Target, type-4 uracil-DNA glycosylase from Chloroflexota: MNDYDDIVRQIAGCTRCALSERRTRTVPGDGSPSADIMFIGEAPGYNEDRQGLPFVGAAGNVLTDLLAGIGLSRSDVYITNMVKCRPDNNRDPLAAELDACSAYLDAQIELIDPKVIVTLGRFSFGKFFPGRSISRERGKPRSWRGRMIYPMYHPAATLHNPRLRPALQNDFRNLLPLVEEVIAMPSDMQQDDAAPDESETPAQQLSMF

Starting minibinder: MSELELFREFVEWLLENQENPELKEAVDVVLKYIEEPIPGWSSGIMTPEQQRALELYNESYKWLFDIFLKEKAQ

Here is the predicted structure of the unmutated complex.
């Protein structure tokens, strides 16, 4: 039984926050545990909660279509969310819920070790670059602790604003070239674009998981 | 000008007007819901608060886009 299966099993039985009280099942993630591209959304919705899989509702169909537009399937990437349980009425997750669930996402990032992390929406982008605007930063890759973060609008937003769809399509077209670029320059990405933490190295912080 | 370029120009205009007191409330609403999904939208069942957020977003978007187009025509 591998370390990824251990994380999935821990998530499946988790009671670390109040979201566990009303979920049908947890949604750990889906795709390749060795993927070069990892997508991080906000939270499971109604369909995700019932199926135990991320991005399988209307927003998930948008994500699948965007991937197909660049020649990828869901099995070529890894897909997850900031929290692994559905909030009631699909409300935004609370700070305490994000904090209680964060260790799972940190462990998933370490184990999968993707070349590019794609943030989908404000909650996942804010994990890496708090206080920055997605509308200013989308489609612009940024370094975070030796990893490449590529911010995008959330696919669900296209459901109430279809004008976002072409912007997402354009940002997706740059994704595979970005992965190739990161593979070519791995050691130069150790310094972060985020607000400085001058006293610590990324290795010390990551080893706590 | 393509639809994508027009949308990008509108978003830049919104960002430039975030501190305009006459527009700020509407600009904040539109930028929020461009950057976040409206909760409940994809499930088809919305609370009254979520439904009002959608209505406010659509109203704010239309009003601001009309102003943007008028300014662009100058």
């Amino acid at each position: 039984m591998n370390d990824y299966d251990d994380i999935v099993r821990q998530i499946a039985g988790c009671t670390r926050c109040a979201l566990s009280e009303r979920r049908t099942r947890t949604v750990p993630g889906d795709g390749s545990p060795s993927a070069d591209i990892m997508f991080i959304g906000e939270a499971p919705g109604y369909n995700e909660d019932r199926q135990g899989l991320p991005f399988v509702g209307a927003a998930g169909n948008v994500l699948t279509d965007l991937l197909a537009g660049i020649g990828l399937s869901r099995s070529d990437v890894y897909i997850t969310n900031m929290v692994k349980c559905r909030p009631d009425n699909n409300r935004d997750p609370l700070a305490a819920e994000l904090d209680a669930c964060s260790a799972y996402l940190d462990a998933q990032i370490e184990l999968i070790d993707p070349k590019v992390i794609v943030t989908l929406g404000r909650f996942s982008f804010g994990k890496f670059f708090p206080g920055r605007s997605i509308s200013r930063e989308r489609g612009k890759p940024r370094s975070w602790r030796g990893r490449m973060i590529y911010p995008m609008y959330h696919p669900a937003a296209t459901l109430h604003n279809p004008r976002l769809r072409p912007a997402l399509q354009n940002d997706f077209r740059n994704l595979l070239p970005l992965v190739e670029e990161v593979i070519a320059m791995p050691s130069d990405m150790q310094q972060d674009d985020a607000a400085p933490d001058e006293s610590e190295t990324p290795a010390q912080q990551l080893s706590m998981f | 000008m393509s639809e994508l370029e027009l949308f990008r120009e509108f978003v830049e205009w919104l960002l430039e007007n975030q501190e305009n007191p006459e527009l700020k409330e509407a600009v904040d609403v539109v930028l929020k819901y461009i950057e976040e999904p409206i909760p409940g939208w994809s499930s088809g069942i919305m609370t009254p608060e979520q439904q009002r957020a959608l209505e406010l977003y659509n109203e704010s978007y239309k009003w601001l886009f009309d102003i943007f187009l008028k300014e662009k025509a100058q």

All structures and mutational effects came from computational assessment of the interface, not from experiment.

## Mutant 1: p.Glu36Asn

Binder Glu36, in a loop, formed a salt bridge with target Arg122 but also lay near the negatively charged target Asp92. With p.Glu36Asn the design ranked far higher and became the incumbent. Asn36 still rested against Arg122 and now hydrogen-bonded to its backbone and to target Glu42. Packing increased elsewhere, although binder Tyr33 lost a backbone hydrogen bond to target His160. The neutral amide probably relieved repulsion while supplying a hydrogen-bond donor that glutamate lacks.

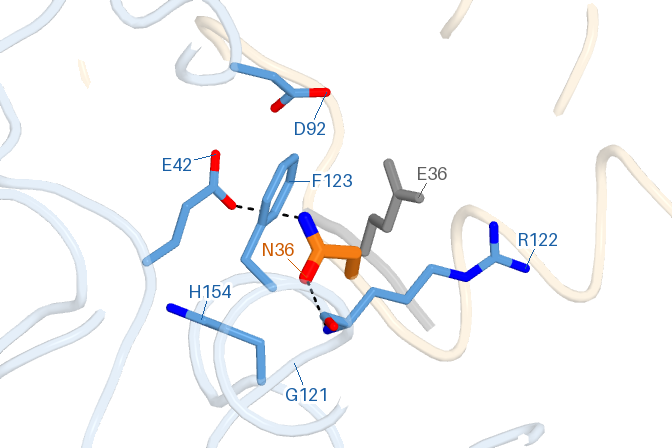
Mutation p.Glu36Asn, with the old side chain in gray, the new one in orange and target residues, including Glu42, Asp92 and Arg122, in blue. Throughout, dashed lines are the polar contacts of just the one model drawn; only those that persist from model to model count as bonds in the text.

## Mutant 2: p.Asn36Phe

Mutation p.Asn36Phe put an aromatic ring in place of the binder amide that bonded to target Glu42 and Arg122. The predicted loss was large, and Asn36 was retained. The mutant could not be placed reliably on the target. A bulky side chain unable to make those hydrogen bonds was presumably ill suited to such charged surroundings.

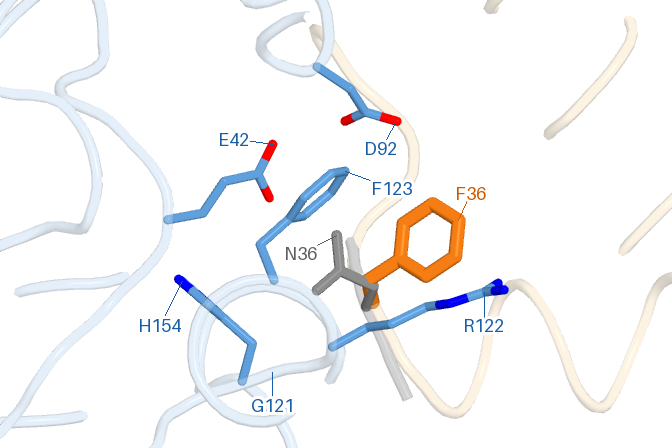
Mutation p.Asn36Phe among target Glu42, Asp92, Arg122 and Phe123.

## Mutant 3: p.Gly40Thr

Gly40, in the same binder loop, only grazed target Asn89 and Asn90. The p.Gly40Thr mutant ranked far lower than the incumbent and was discarded. No dependable binding geometry emerged, so contacts could not explain the result. The loop may have needed a backbone conformation, or a close approach, that glycine permits and β-branched threonine does not.

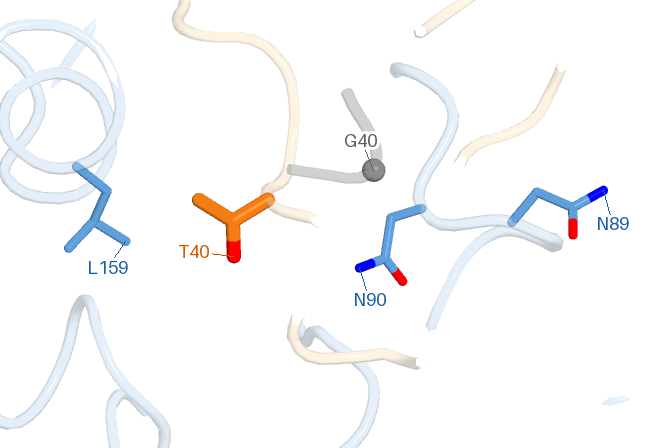
Mutation p.Gly40Thr, overlaid on the earlier design's pose, with target Asn89, Asn90 and Leu159.

## Mutant 4: p.Ser42Asp

Mutation p.Ser42Asp added a negative charge at a binder loop position in marginal contact with target Asn90 and Leu159. The modelled interface improved, and the mutation was carried forward. Asp42 touched the same residues just as lightly, while a new hydrogen bond joined the backbones of binder Glu35 and target His154. The local contacts did not account for the gain, which may have come from a small adjustment of the loop.

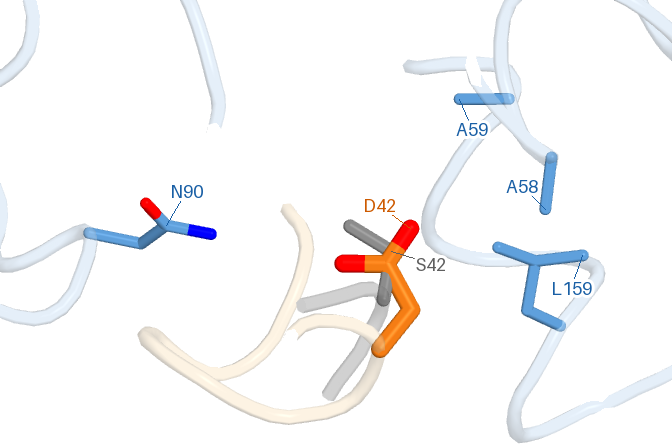
Mutation p.Ser42Asp near target Ala58, Ala59, Asn90 and Leu159.

## Mutant 5: p.Trp41Val

Binder loop residue Trp41 lay against target Leu159 and His160. Reducing its bulk through p.Trp41Val brought a predicted gain and a new incumbent. Val41 kept both contacts, binder Pro37 reached target Ala157, and binder Asp42 hydrogen-bonded to the backbone of target Ala58. Binder Glu35 switched its backbone bond from target His154 to Arg122, and some packing by helix 2 was lost. Valine apparently supplied enough nonpolar surface while letting the loop settle closer.

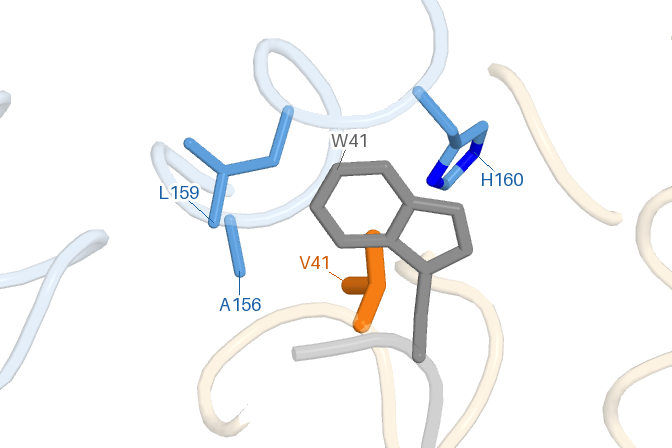
Mutation p.Trp41Val beside target Ala156, Leu159 and His160.

## Mutant 6: p.Ile38Lys/p.Leu54Lys

The pair p.Ile38Lys/p.Leu54Lys altered two hydrophobic binder residues: Ile38, in the loop, rested on target His160, and Leu54, in helix 3, brushed it. The modelled interface deteriorated sharply, and neither mutation was kept. Lys38 formed salt bridges with target Glu42 and Asp92, and Lys54 lay against His160, but the binder shifted and its Asn36 lost the hydrogen bonds to target Glu42 and Arg122. The new charge pairs may have drawn the loop out of position, although the two mutations were not tested separately.

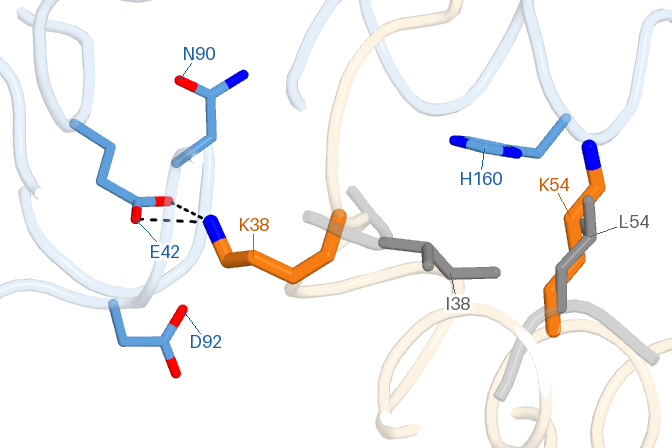
Mutations p.Ile38Lys/p.Leu54Lys with target Glu42, Asn90, Asp92 and His160.

## Mutant 7: p.Ile38Phe

In p.Ile38Phe, the same binder side chain against target His160 stayed hydrophobic but became aromatic. This mutant ranked lower, leaving Ile38 in place. Phe38 still met His160, and binder Asp42 gained some packing, but binder Pro37 and Tyr57 no longer nestled against target Ala157 and Asn161, respectively. The larger ring probably disturbed the fit of its neighbours.

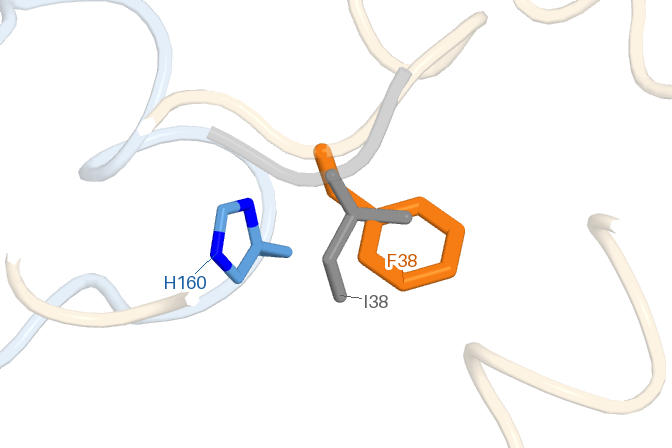
Mutation p.Ile38Phe next to target His160.

## Mutant 8: p.Asp42Ser

By this stage binder Asp42 hydrogen-bonded to the backbone of target Ala58 and Ala59, close to the like charge of target Glu48. The reversion p.Asp42Ser left the ranking essentially unchanged, and the incumbent kept Asp42. Ser42 made only glancing contacts, while binder Lys32 gained one with target Arg122. Lost hydrogen bonds and relieved repulsion may have cancelled out. The earlier advantage of aspartate was thus no longer evident with Val41 in the binder.

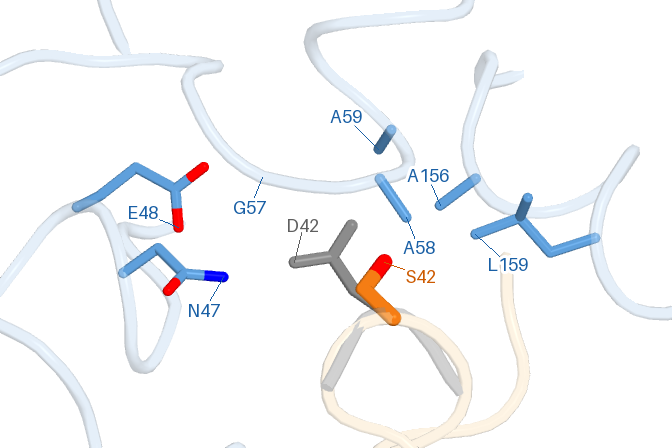
Mutation p.Asp42Ser near target Glu48, Ala58, Ala59, Ala156 and Leu159.

## Mutant 9: p.Gln18Phe

Binder Gln18, in the loop after helix 1, made only faint contact with target Arg136. A large predicted loss followed p.Gln18Phe, which was dropped. The position of the mutant on the target was too uncertain to reveal a cause. A hydrophobic ring at this polar site might have perturbed the turn between the binder's helices.

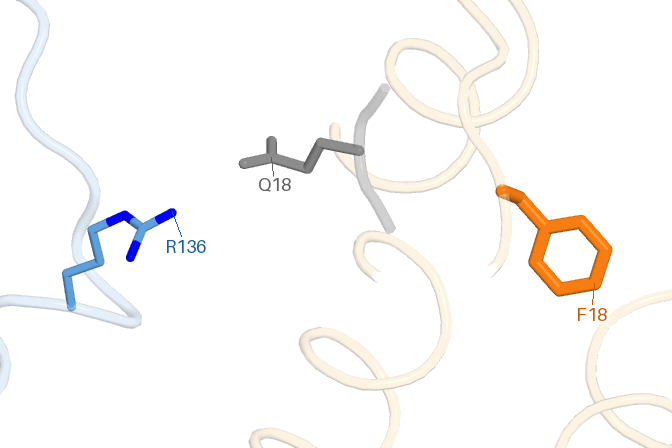
Mutation p.Gln18Phe, superimposed on the earlier design's pose, with target Arg136.

## Mutant 10: p.Phe7Ile/p.Arg8Glu

In binder helix 1, Phe7 leaned on target Arg163 and Leu164, and Arg8 sat near the similarly positive target Arg138. The double mutant p.Phe7Ile/p.Arg8Glu ranked higher and took over as the incumbent. Ile7 preserved the packing, and Glu8 formed a salt bridge with Arg138. Binder Ile34 and Tyr61 also gained contacts with target Leu164 and Asn161, respectively. Turning repulsion into attraction was a plausible contribution, as was a better fit of the smaller isoleucine, but neither mutation was examined alone.

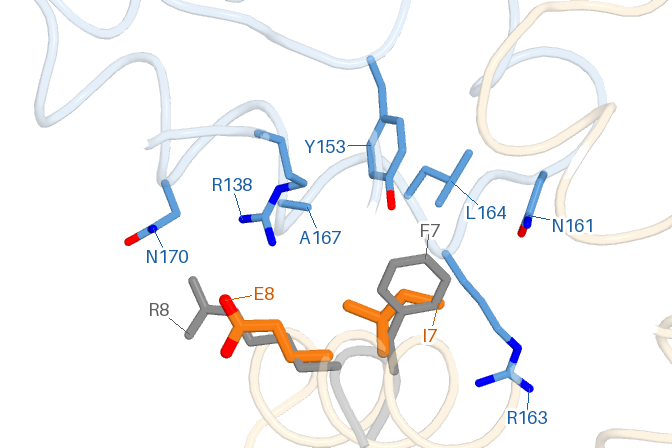
Mutations p.Phe7Ile/p.Arg8Glu with target Arg138, Arg163 and Leu164.

## Mutant 11: p.Tyr61Phe

Mutation p.Tyr61Phe removed the hydroxyl from a residue of binder helix 3 that contacted target Asn161 and Arg163. There was no clear predicted gain or loss, so Tyr61 stayed. Phe61 retained only the Arg163 contact, suggesting that the hydroxyl and the packing against Asn161 contributed little.

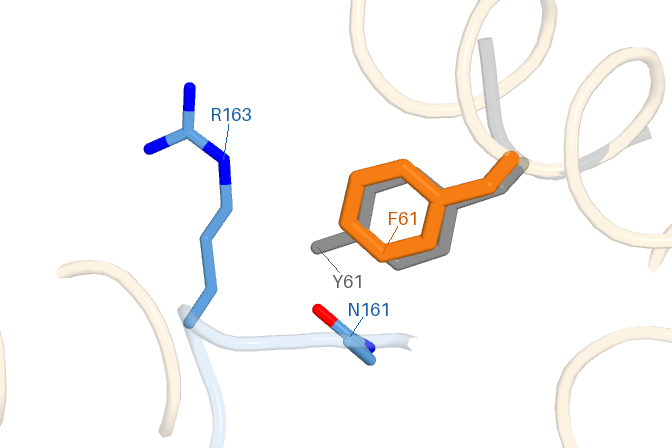
Mutation p.Tyr61Phe beside target Asn161 and Arg163.

## Mutant 12: p.Glu35Asn

Glu35, in binder helix 2, hydrogen-bonded to target Ser133 and Ser135, lay against Ile134 and Ser135, and shared a backbone bond with target Arg122. The p.Glu35Asn mutant ranked about level with the incumbent and was not adopted. Asn35 kept the bonds to Ser135 and Arg122 but not the other contacts, and binder Gln18 gained a hydrogen bond to target Arg136. A shorter, neutral polar group therefore seemed sufficient here.

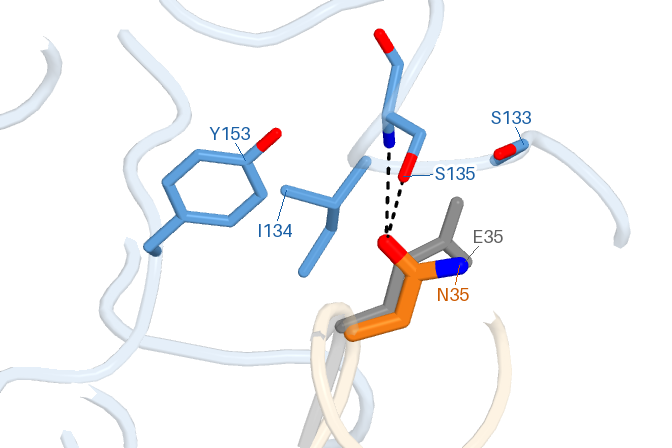
Mutation p.Glu35Asn with target Ser133, Ile134, Ser135 and Tyr153.

## Mutant 13: p.Tyr57Gln

Binder Tyr57, in helix 3, covered target His160 and Asn161 and hydrogen-bonded to the latter. After p.Tyr57Gln the modelled interface held roughly steady, and the incumbent stood. Gln57 hydrogen-bonded to His160, against which binder Leu54 now packed. These contacts may have offset the hydrogen bonds lost by binder Tyr33 and Asn36. The result also suggested that the benefit of Asn36 did not rest on its hydrogen bonds alone.

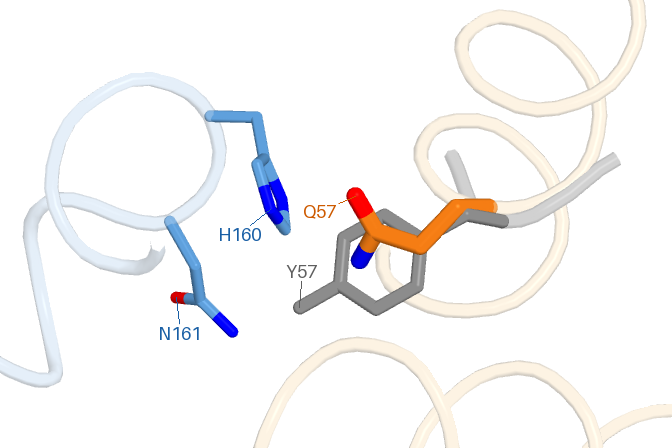
Mutation p.Tyr57Gln next to target His160 and Asn161.

## Mutant 14: p.Tyr61Asp

Mutation p.Tyr61Asp exchanged the binder ring adjoining target Asn161 and Arg163 for a short acidic side chain. The ranking hardly moved, and tyrosine was retained. Asp61 formed a salt bridge with Arg163, amid scattered contact gains and losses in binder helices 1 and 2. Charge pairing appeared to serve about as well as aromatic packing against this arginine.

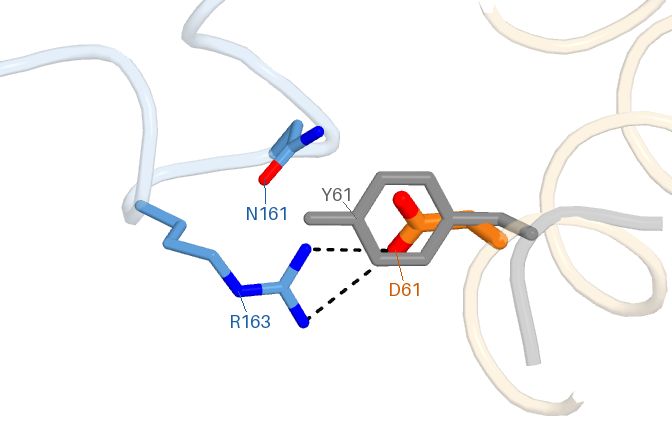
Mutation p.Tyr61Asp with target Asn161 and Arg163.

## Mutant 15: p.Asp42Val/p.Tyr61Lys

Binder Asp42 sat against target Gly57 and Ala58 and bonded to the backbone of Ala58 and Ala59, while binder Tyr61 met target Asn161 and Arg163. Changing both, in p.Asp42Val/p.Tyr61Lys, caused a large predicted loss, and the pair was rejected. Val42 had no persistent target contact, and Lys61 merely skimmed target His160. The binder moved, losing interactions at its Ile7, Tyr33 and Glu35. Valine's inability to accept side-chain hydrogen bonds, repulsion between lysine and Arg163, or both could have been responsible.

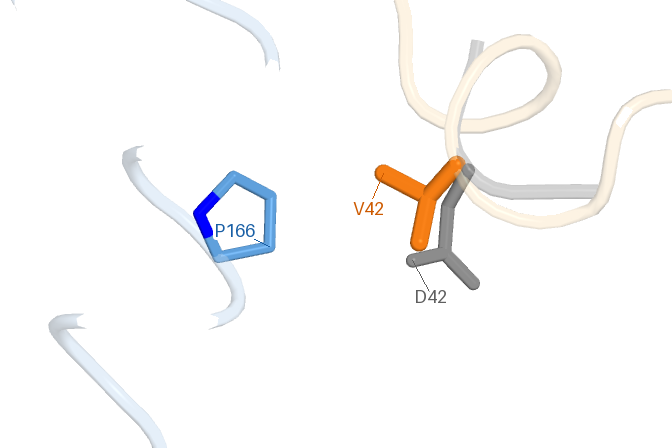
Mutation p.Asp42Val, with the old binder overlaid on the new pose and target Pro166 shown.

## Mutant 16: p.Glu35Val

Mutation p.Glu35Val put a nonpolar side chain where the binder had hydrogen-bonded to target Ser133 and Ser135. The modelled interface deteriorated, and Glu35 was kept. Val35 contacted target Tyr153 and Phe209 instead, and binder Asn36 lost its packing against target Phe123. Since asparagine had been tolerated, the loss probably reflected missing hydrogen bonds more than missing charge.

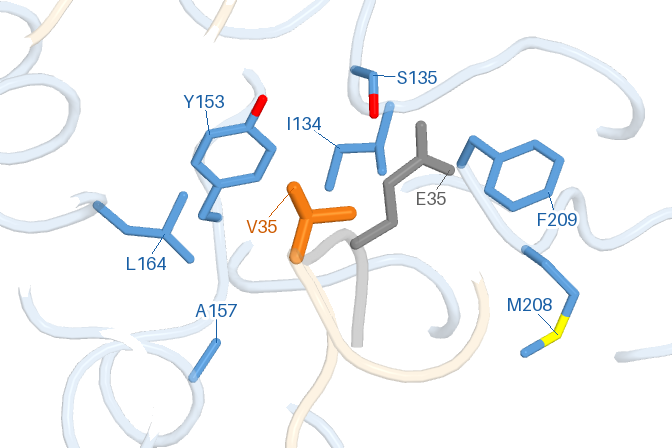
Mutation p.Glu35Val among target Ile134, Ser135, Tyr153 and Phe209.

## The final design

Mutant 10 was the best design overall. It carried p.Phe7Ile/p.Arg8Glu/p.Glu36Asn/p.Trp41Val/p.Ser42Asp, ranked far higher than the starting minibinder and had a confidently predicted interface.

Final sequence: MSELELIEEFVEWLLENQENPELKEAVDVVLKYIENPIPGVDSGIMTPEQQRALELYNESYKWLFDIFLKEKAQ

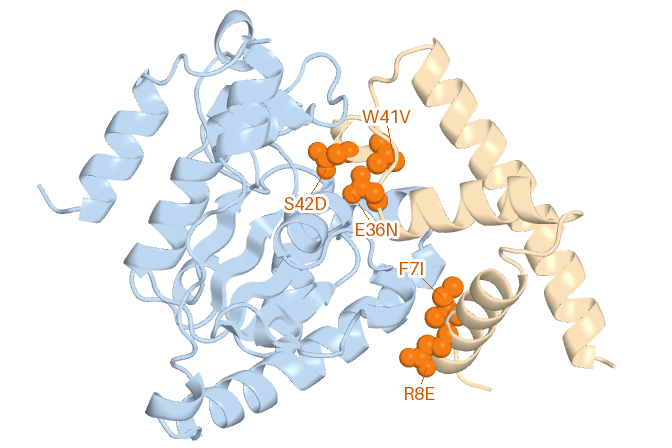
The whole final complex, with the target in pale blue, the binder in pale orange and side chains that differ from the start as orange spheres.

## What the predictions favored

The centre of the modelled interface was binder segment 35–42, running from the end of helix 2 into the following loop. The predictions favored a hydrogen-bonding side chain, glutamate or asparagine, at position 35 opposite target Ser135, and a neutral amide at 36 among target Glu42, Asp92 and Arg122. Against target Leu159 and His160, aliphatic residues were preferred to larger aromatics, with isoleucine at binder position 38 and valine at 41. Glycine was favored at 40, and either aspartate or serine served at 42 once Val41 was present.

On the flanks, binder helix 1 did best with the combination of Ile7 against target Arg163 and Leu164 and an acidic Glu8 facing target Arg138. Binder helix 3 was more permissive, accepting tyrosine or glutamine at 57 and tyrosine, phenylalanine or aspartate at 61. Binder Leu4, Leu15, Ile34 and Pro37 added packing but were never varied.

The predictions argued against valine at binder position 35, glutamate at 36, phenylalanine at 18, 36 or 38, and threonine at 40, even though Gln18 and Gly40 had scarcely contacted the target. They also disfavored p.Ile38Lys/p.Leu54Lys and p.Asp42Val/p.Tyr61Lys, both of which displaced the binder, the former despite forming new salt bridges.